User: What chemical problem does this site on a thioesterase domain-containing protein from Alphaproteobacteria pose for a 76-residue minibinder?

Target sequence: MTFDKRAYWQNLLTNTTPPEATAFLGFELIAFDPDAGWVDAAFTLPVQATNPGGDAQGGFVSAMLDEVMSLAGSIVQDGPAMSPTLQMTTSYIRPVPVGQRLIGRGECVRRGRAGIFTQGFLRREDGTLLAQATASCIPRAMPAGT

Starting binder: DDEDDREELREVIRVYFRSFKQLIREYEDDPDNPDGGDNPDVISALVETFIQQVENVLDVFPDVDPEEVIEILLSL

A model of the two together, with the target as the first chain:
């Protein structure tokens, strides 16, 4: 029986309760393509994610990028999967607001023997680039009974 | 084998460099950019980040000669 990637991920990401960290980021799936290896999602950070200057703390900016990049790395695998991050590098280009809808894009750049390589972009709805990241990840089957 | 690893390395670096070029373009062409898109400190930081991203890829391919990366970058 062939694993239906699109049906599995569509159901998981839209019809199940997200992990608490994902929910904290205000995650909302927009679109994805498991064959091309990308994910588009929206995020809205709560006020609890602010830095002293009133913008999003950098760690939460990285968390939004990690969410879409890890999803991109997971959806390209054969079966229910996850992509634990091995290392990640983030560029913080512009201040990231809290309380506004932001658009995150994650892309699987390569699924190879050595691991999965991804990149991510965080933008305002008008398309302005706020942050960018790359990551390497380890392919992993989803634990049973999750 | 070494040739498959080199090809994977080339593909990742090629895609990252393409994205890096687009990032520079978006910085330079952004109409809301208060510094006119030519602040050397911002450009330098973007370059340094790209170099770190390349080094992170090399860490995943420990058997590939670092000079291979130089050849890849010069070919882009």
């Amino acid at each position: 029986m062939t694993f239906d990637k699109r049906a599995y991920w569509q159901n998981l990401l839209t019809n199940t309760t997200p992990p608490e960290a994902t929910a904290f980021l205000g995650f909302e799936l927009i679109a994805f393509d498991p064959d091309a290896g990308w994910v588009d999602a929206a995020f809205t950070l709560p006020v609890q994610a602010t830095n002293p200057g009133g913008d999003a703390q950098g760690g939460f900016v990285s968390a939004m990028l990690d969410e879409v990049m890890s999803l991109a790395g997971s959806i390209v695998q054969d079966g229910p999967a996850m992509s634990p991050t091995l290392q990640m590098t983030t560029s913080y280009i512009r201040p990231v607001p809290v309380g506004q809808r932001l658009i995150g894009r994650g892309e699987c750049v390569r699924r190879g023997r050595a691991g999965i390589f991804t990149q991510g972009f965080l933008r305002r709805e008008d398309g302005t680039l706020l942050a960018q990241a790359t990551a390497s990840c380890i392919p992993r089957a989803m634990p049973a009974g999750t | 084998d070494d040739e498959d690893d080199r090809e994977e390395l080339r593909e990742v670096i090629r895609v990252y460099f393409r994205s890096f070029k687009q990032l520079i373009r978006e910085y330079e062409d952004d109409p809301d950019n208060p510094d006119g898109g030519d602040n050397p400190d911002v450009i330098s930081a973007l370059v340094e980040t790209f170099i770190q991203q390349v080094e992170n890829v090399l860490d995943v391919f420990p058997d590939v000669d670092p000079e291979e990366v130089i050849e890849i970058l010069l070919s882009l």

Expert: The site is mostly β-strand, with hydrophobic side chains among polar ones and arginines around the edges. A binder has to cover the greasy parts without stranding polar groups, and this one approaches with two helices. All structures and outcomes here are computed, and none comes from a binding measurement.

User: What do Glu26→Asn and Gln52→Asn do to the binder?

Expert: Glu26, on helix 1, forms a salt bridge with target Arg123, while Gln52, on helix 2, grazes target Thr89. The variant underperforms the starting design in silico and cannot be placed reliably. Losing the charge pair may matter, as may asparagine's poor fit in helices.

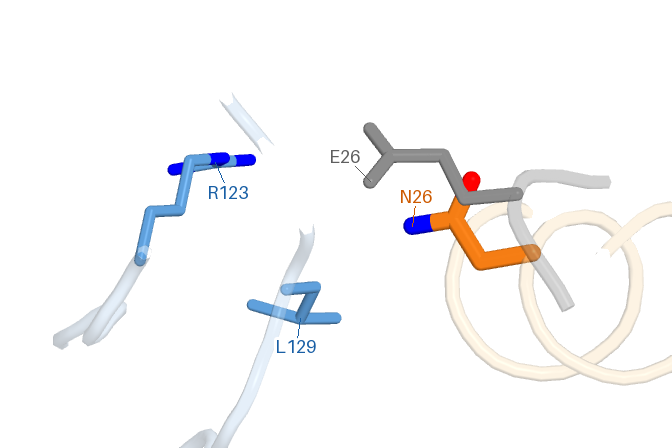
Glu26→Asn near target Arg123 and Leu129, with the old side chain gray, the new one orange and target residues blue. Here and below, any dashes link polar atoms that lie close in one sampled model; the text goes by what most predictions agree on, which may be fewer bonds.

User: How about Asp4→Tyr with Tyr16→His?

Expert: Asp4 pairs with target Arg113. Tyr16 lies against target Val109 and Thr134 and hydrogen-bonds to the backbone of Thr118. The modelled interaction gets weaker, with no dependable pose. Tyrosine cannot replace the acid's charge, and histidine is probably too short for the backbone bond.

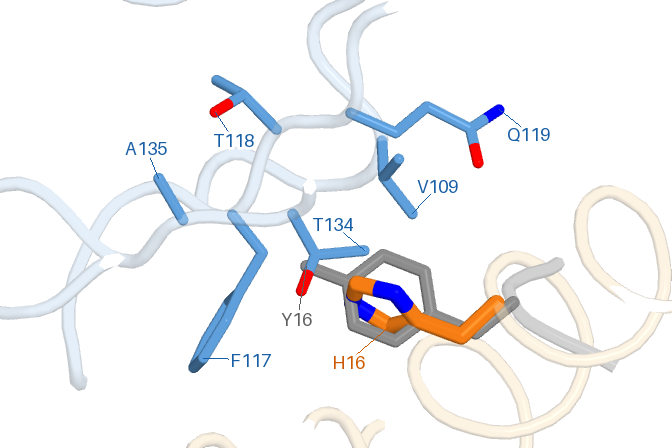
Tyr16→His near target Val109, Thr118 and Thr134, with the variant overlaid on the earlier design's pose.

User: And Asp1→Ser, Asp30→Ile, Ser44→Ala and Asn56→Asp?

Expert: Asp1 makes a backbone hydrogen bond to target Arg113, Asp30 pairs with target Arg94, and Ser44 has no lasting contact. Asn56 touches target Gln87 and hydrogen-bonds to Thr89. In silico, performance is about level. Ser1 lets go, Ile30 rests against Arg94, Ala44 stays clear and Asp56 keeps the asparagine's contacts. The lost bonds seem dispensable, unless the effects cancel. The starting design remains the reference, the best so far.

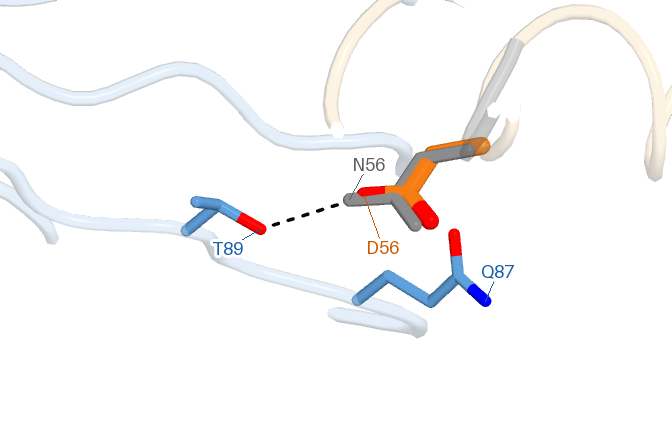
Asn56→Asp beside target Gln87 and Thr89.

User: What follows from Glu8→Lys, Val15→Thr, Asp59→Asn and Phe61→Ile?

Expert: Glu8 meets target Gly112 and bonds to the Arg113 backbone. Val15 touches target Val109, Phe61 covers target Ala114 and Phe117, and Asp59 has no regular partner. This variant underperforms in silico, and its placement is uncertain. Lysine among arginines and reduced hydrophobic cover are both plausible causes.

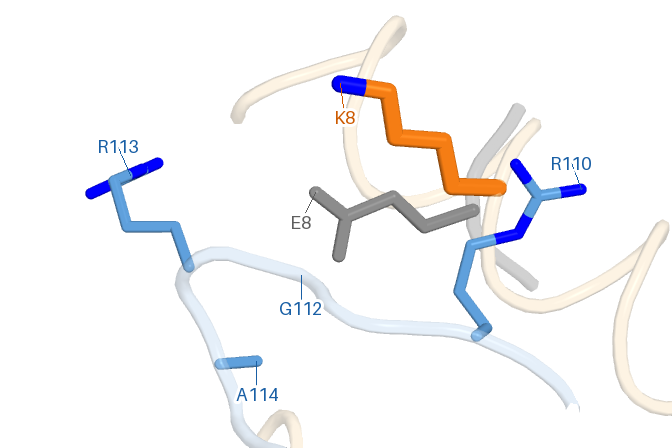
Glu8→Lys beside target Arg110, Gly112, Arg113 and Ala114.

User: What about Asp4→Gln, Ser19→Val, Asp30→Asn and Val60→Arg?

Expert: The aspartates pair with target Arg113 and Arg94, Ser19 hydrogen-bonds to target Gln119, and Val60 sits on target Ala114 and Phe117. The result is a weaker modelled interaction and no trustworthy pose. Acids and a hydroxyl disappear while a charge arrives at a hydrophobic patch, and any of these could contribute.

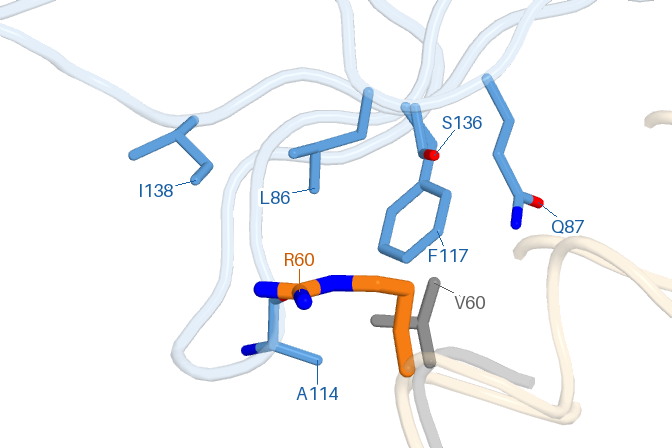
Val60→Arg near target Leu86, Ala114 and Phe117.

User: Suppose Asn56→Asp comes with Val60→Phe?

Expert: Asn56 contacts target Gln87 and Thr89, and Val60 contacts target Ala114 and Phe117. The modelled interaction gets much stronger, and this variant becomes the reference. Asp56 preserves its predecessor's contacts, while Phe60 extends to target Leu86, Gly115 and Ser136. Elsewhere, binder Gln53 gains a hydrogen bond to the Thr89 backbone, and Tyr16 and Gln52 settle against Thr118 and Thr89, respectively. The ring plausibly fills space that valine leaves empty, though neither substitution is tested alone.

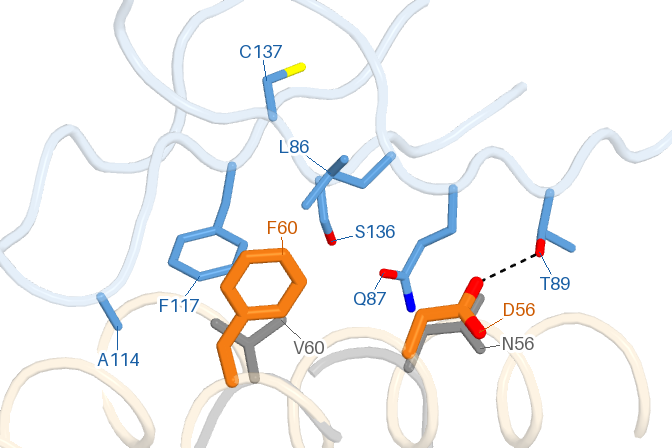
Val60→Phe and Asn56→Asp with target Leu86, Gln87, Thr89, Ala114, Phe117 and Ser136.

User: From there, what do Tyr16→Phe and Leu46→Ile do?

Expert: Tyr16 touches target Val109, Thr118 and Thr134 and bonds to the Thr118 backbone, while Leu46 brushes target Ser91 and Ile93. The pair underperforms badly in silico, leaving the pose unresolved. Phenylalanine lacks the hydroxyl for that bond, a possible cause, although isoleucine may also disturb helix 2.

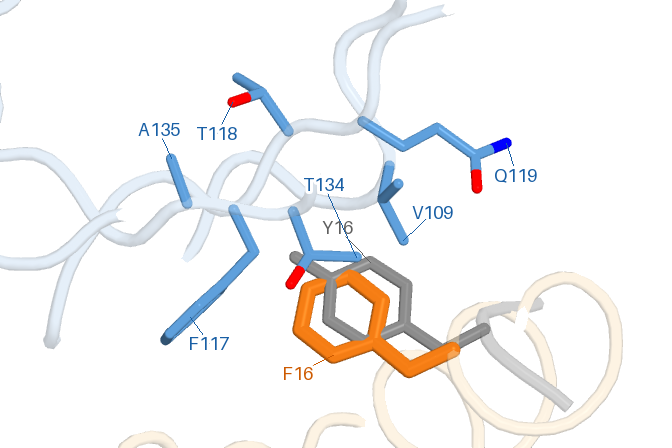
Tyr16→Phe near target Val109, Thr118 and Thr134.

User: And Tyr16→Phe with Phe60→Tyr?

Expert: Tyr16 bonds to the target's Thr118 backbone, and Phe60 spans target Leu86, Ala114, Gly115, Phe117 and Ser136. Here the modelled interaction gets far weaker. Phe16 keeps Val109 and Thr134 but loses Thr118. Tyr60 hydrogen-bonds to Ser136 but leaves Ala114 and Gly115, and binder Ser19 gains contact with target Phe121. The new bond apparently does not offset the losses.

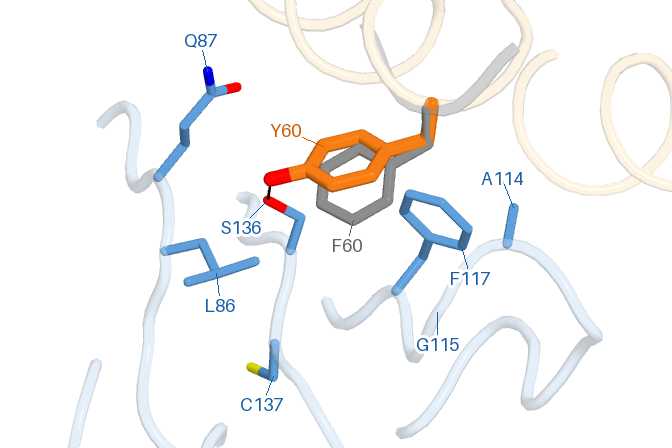
Phe60→Tyr among target Leu86, Ala114, Gly115, Phe117 and Ser136.

User: How do Thr49→Ile and Gln53→Asn fare?

Expert: Thr49 skims target Thr89, Thr90 and Ser91. Gln53 lies against target Thr89 and Thr134, hydrogen-bonding to the Thr89 backbone, Gln132 and Thr134. The variant underperforms by a wide margin in silico, without a reliable pose. A shorter amide may fall short of that network, and isoleucine adds a greasy group beside polar residues.

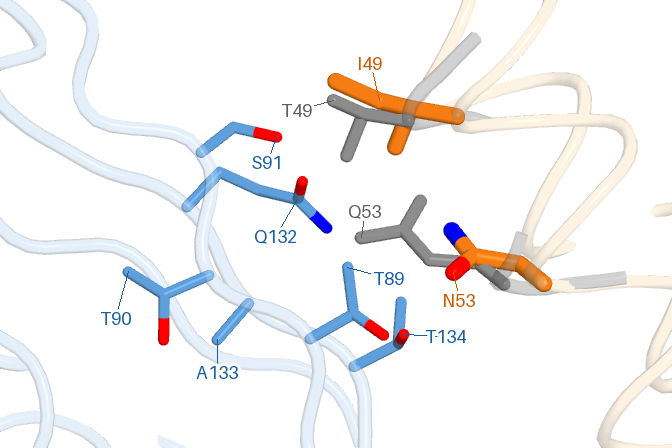
Gln53→Asn and Thr49→Ile near target Thr89, Ser91, Gln132 and Thr134.

User: What happens with Glu8→Trp and Tyr16→Phe?

Expert: In this reference, Glu8 pairs with target Arg110 besides contacting Gly112 and the Arg113 backbone, and Tyr16 bonds to the Thr118 backbone. The modelled interaction weakens sharply, and no clear pose emerges. Each substitution removes a polar attachment. Phe16 has now underperformed with different partners, which casts suspicion on the missing hydroxyl without isolating it.

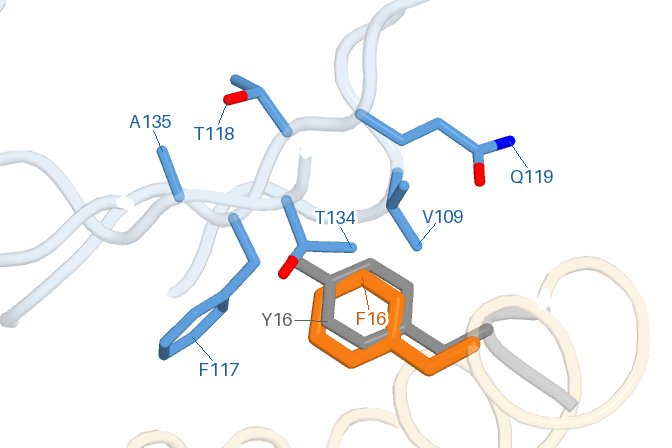
Tyr16→Phe beside target Val109, Phe117, Thr118 and Thr134.

User: What about Val12→Ile and Ser19→Thr?

Expert: Val12 rests on target Arg110 and Phe117, and Ser19 hydrogen-bonds to target Gln119. This variant outperforms the reference in silico and replaces it. Ile12 keeps the same partners, while Thr19 retains the bond and adds contact with target Phe121 and Gln132. Binder Tyr16 loses its packing against Thr118, though not its hydrogen bond, and Leu23 loses contact with target Ile93. Each substitution adds one carbon, perhaps tightening the fit while preserving the chemistry.

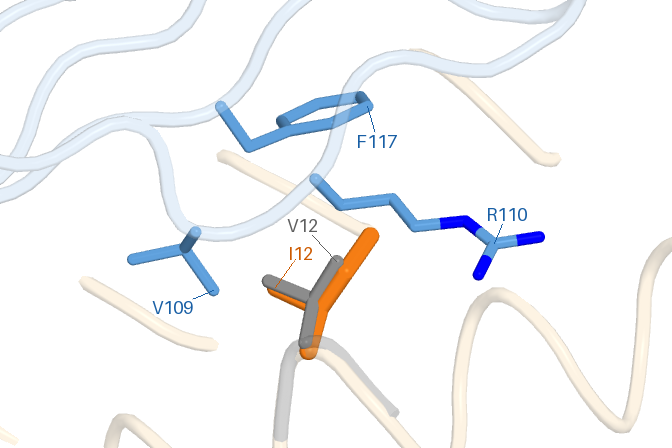
Val12→Ile with target Val109, Arg110 and Phe117.

User: And Val15→Phe, Tyr16→Asn, Thr49→His and Asp56→Gln?

Expert: Val15 and Tyr16 share target Val109, with Tyr16 also engaging Thr134 and the Thr118 backbone. Thr49 lightly touches target Thr89 and Ser91, and Asp56 contacts Gln87 and bonds to Thr89. A far weaker modelled interaction results, with no credible placement. Asparagine offers neither tyrosine's ring nor its reach, and the larger residues elsewhere may crowd the strands.

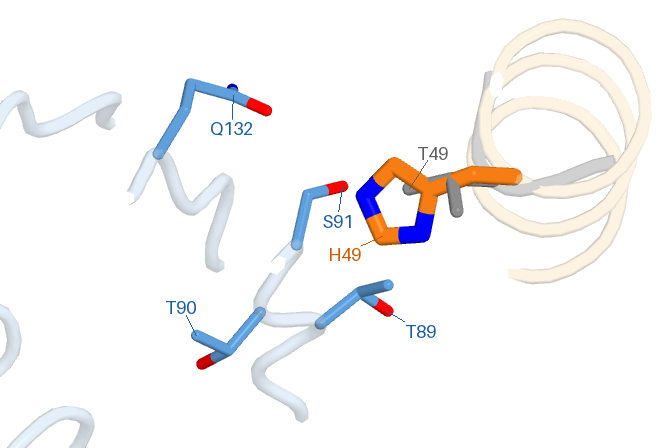
Thr49→His near target Thr89, Thr90, Ser91 and Gln132.

User: What do Gln22→Arg, Leu23→Ile, Asp32→Glu and Leu46→Met bring?

Expert: Gln22 grazes target Arg123, Leu23 touches target Gln132, Asp32 makes no lasting contact, and Leu46 brushes target Ser91. The modelled interaction gets stronger, making this the new reference. Ile23 adds target Leu129, and Met46 and binder Tyr27 both reach target Ile93. Glu32 stays free, and binder Gln53 loses its bond to Thr134. Arg22 sits near the like-charged Arg123, which hardly explains a gain. Better hydrophobic cover may outweigh that repulsion, but the contributions cannot be separated.

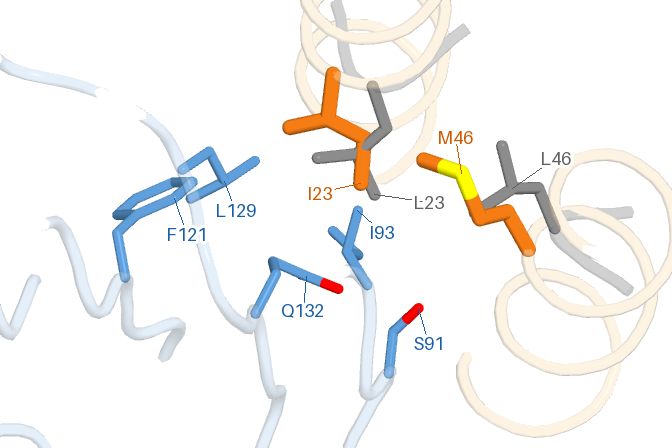
Leu23→Ile and Leu46→Met with target Ser91, Ile93, Leu129 and Gln132.

User: How about the loop substitutions Asn33→Asp and Asn39→Gln?

Expert: Asn33 hydrogen-bonds to target Arg94, and Asn39 has no steady partner. The modelled interaction is essentially unchanged, so the reference stays. Asp33 only grazes Arg94, and Gln39 remains free. An acid near an arginine evidently need not form a salt bridge, perhaps because this edge is exposed to water.

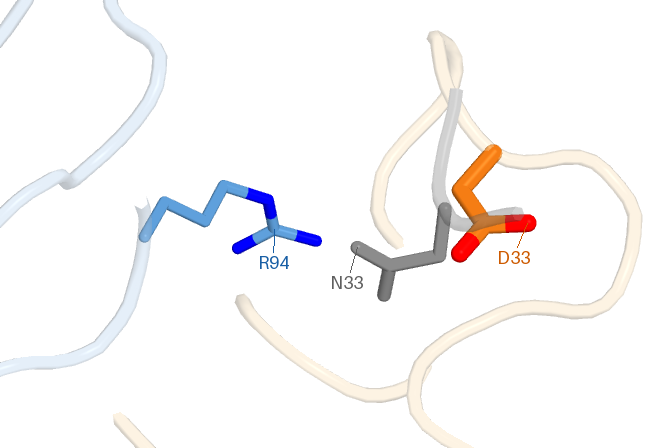
Asn33→Asp beside target Arg94.

User: And Tyr16→Trp with Glu26→Gln?

Expert: Tyr16 contacts target Val109, Thr134 and the Thr118 backbone, and Glu26 pairs with target Arg123. In silico the variant underperforms severely and finds no convincing pose. Tryptophan is bulkier and holds its hydrogen-bond donor elsewhere, while glutamine keeps glutamate's shape without its charge. Either could be responsible.

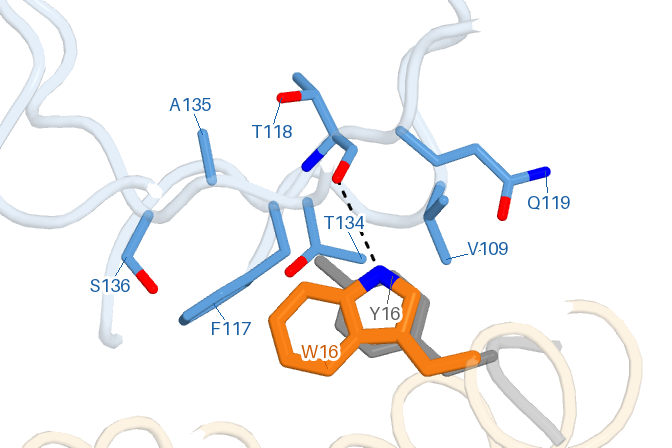
Tyr16→Trp near target Val109, Thr118 and Thr134.

User: What comes of Ile23→Lys and Gln53→Ile?

Expert: Ile23 lies on target Leu129 and Gln132. Gln53 touches target Thr134 and bonds to Gln132 and the Thr89 backbone. The modelled interaction gets much weaker, and the pose is undetermined. The pair plausibly mismatches both sites, putting charge against a leucine and hydrocarbon against polar partners.

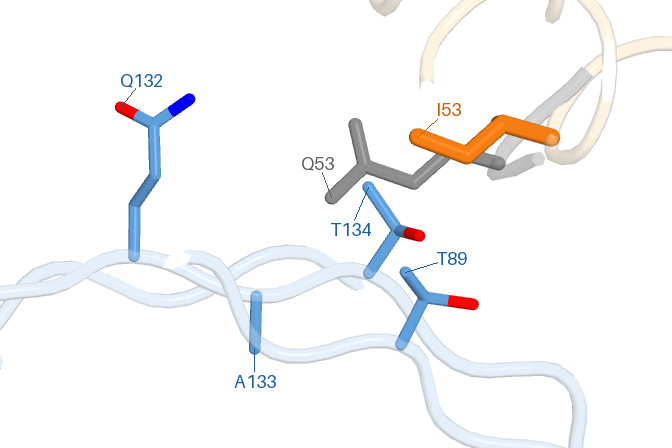
Gln53→Ile near target Thr89, Gln132 and Thr134.

User: What about Glu26→His and Phe60→Tyr?

Expert: Glu26 pairs with target Arg123, and Phe60 covers target Leu86, Ala114, Phe117 and Ser136. This combination heavily underperforms in silico. His26 touches target Leu129 in place of the salt bridge, and Tyr60 trades Ala114 for Gln87. Binder Tyr27 loses Ile93, and Gln53 loses its Thr89 backbone bond. Both Tyr60 variants give up Ala114, suggesting that the hydroxyl shifts the ring, though the lost charge may matter too.

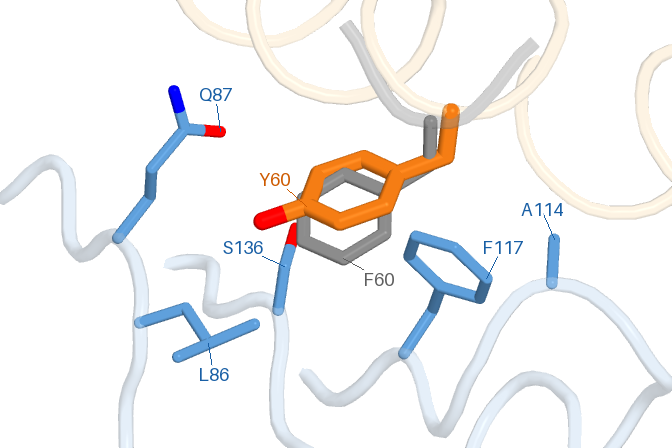
Phe60→Tyr with target Leu86, Gln87, Ala114, Phe117 and Ser136.

User: And Asp5→Asn with Glu26→Lys?

Expert: Asp5 and Glu26 form salt bridges with target Arg113 and Arg123, at opposite ends of helix 1. The modelled interaction becomes far weaker. Neither new residue holds a contact, binder Thr19 stops packing against target Gln119, and Tyr27 and Met46 leave target Ile93. The charge pairs may help seat the whole helix, and lysine would repel Arg123.

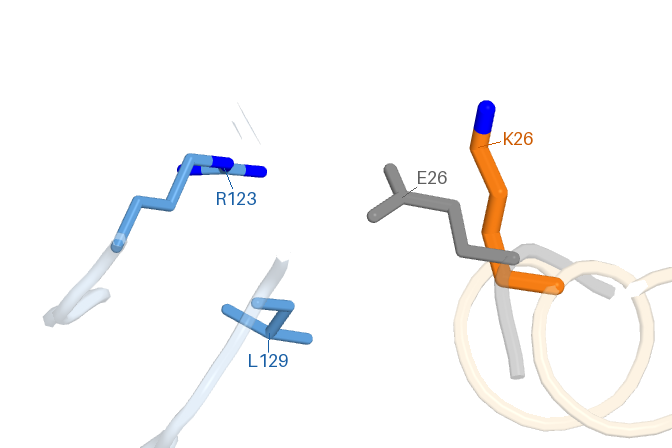
Glu26→Lys near target Arg123 and Leu129.

User: Which design is best overall, and what does this target want?

Expert: The best carries Val12→Ile, Ser19→Thr, Gln22→Arg, Leu23→Ile, Asp32→Glu, Leu46→Met, Asn56→Asp and Val60→Phe. It far outperforms the starting design in silico, and its interface is predicted with confidence.

Final binder: DDEDDREELREIIRVYFRTFKRIIREYEDDPENPDGGDNPDVISAMVETFIQQVEDVLDFFPDVDPEEVIEILLSL

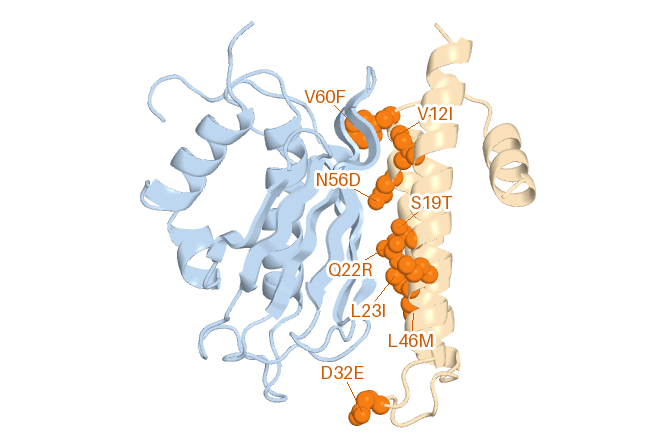
The whole final complex, with the target pale blue, the binder pale orange and side chains that differ from the start as orange spheres.

Every variant combines substitutions, so preferences at single positions are inferences. The predictions favor hydrophobic cover from binder Phe60 over target Leu86, Ala114 and Phe117, with Ile12, Val57 and Phe61 also around Phe117. They also favor Val15 on target Val109, Ile23 on Leu129, and Met46 and Tyr27 on Ile93.

Among the polar contacts, they favor binder Tyr16 and Gln53 reaching the target backbone at Thr118 and Thr89, a small hydroxyl-bearing residue at binder position 19 for Gln119, and aspartate or asparagine at 56 for Thr89. Binder acids at 5, 8 and 26 suit target Arg113, Arg110 and Arg123, while the loop contacts with Arg94 look more forgiving.

The predictions argue against replacing binder Tyr16, even with another aromatic, against shortening Gln53 or making it nonpolar, and against removing or reversing the charges at 5, 8 and 26. They also disfavor a hydroxyl or positive charge at 60 and lysine at 23.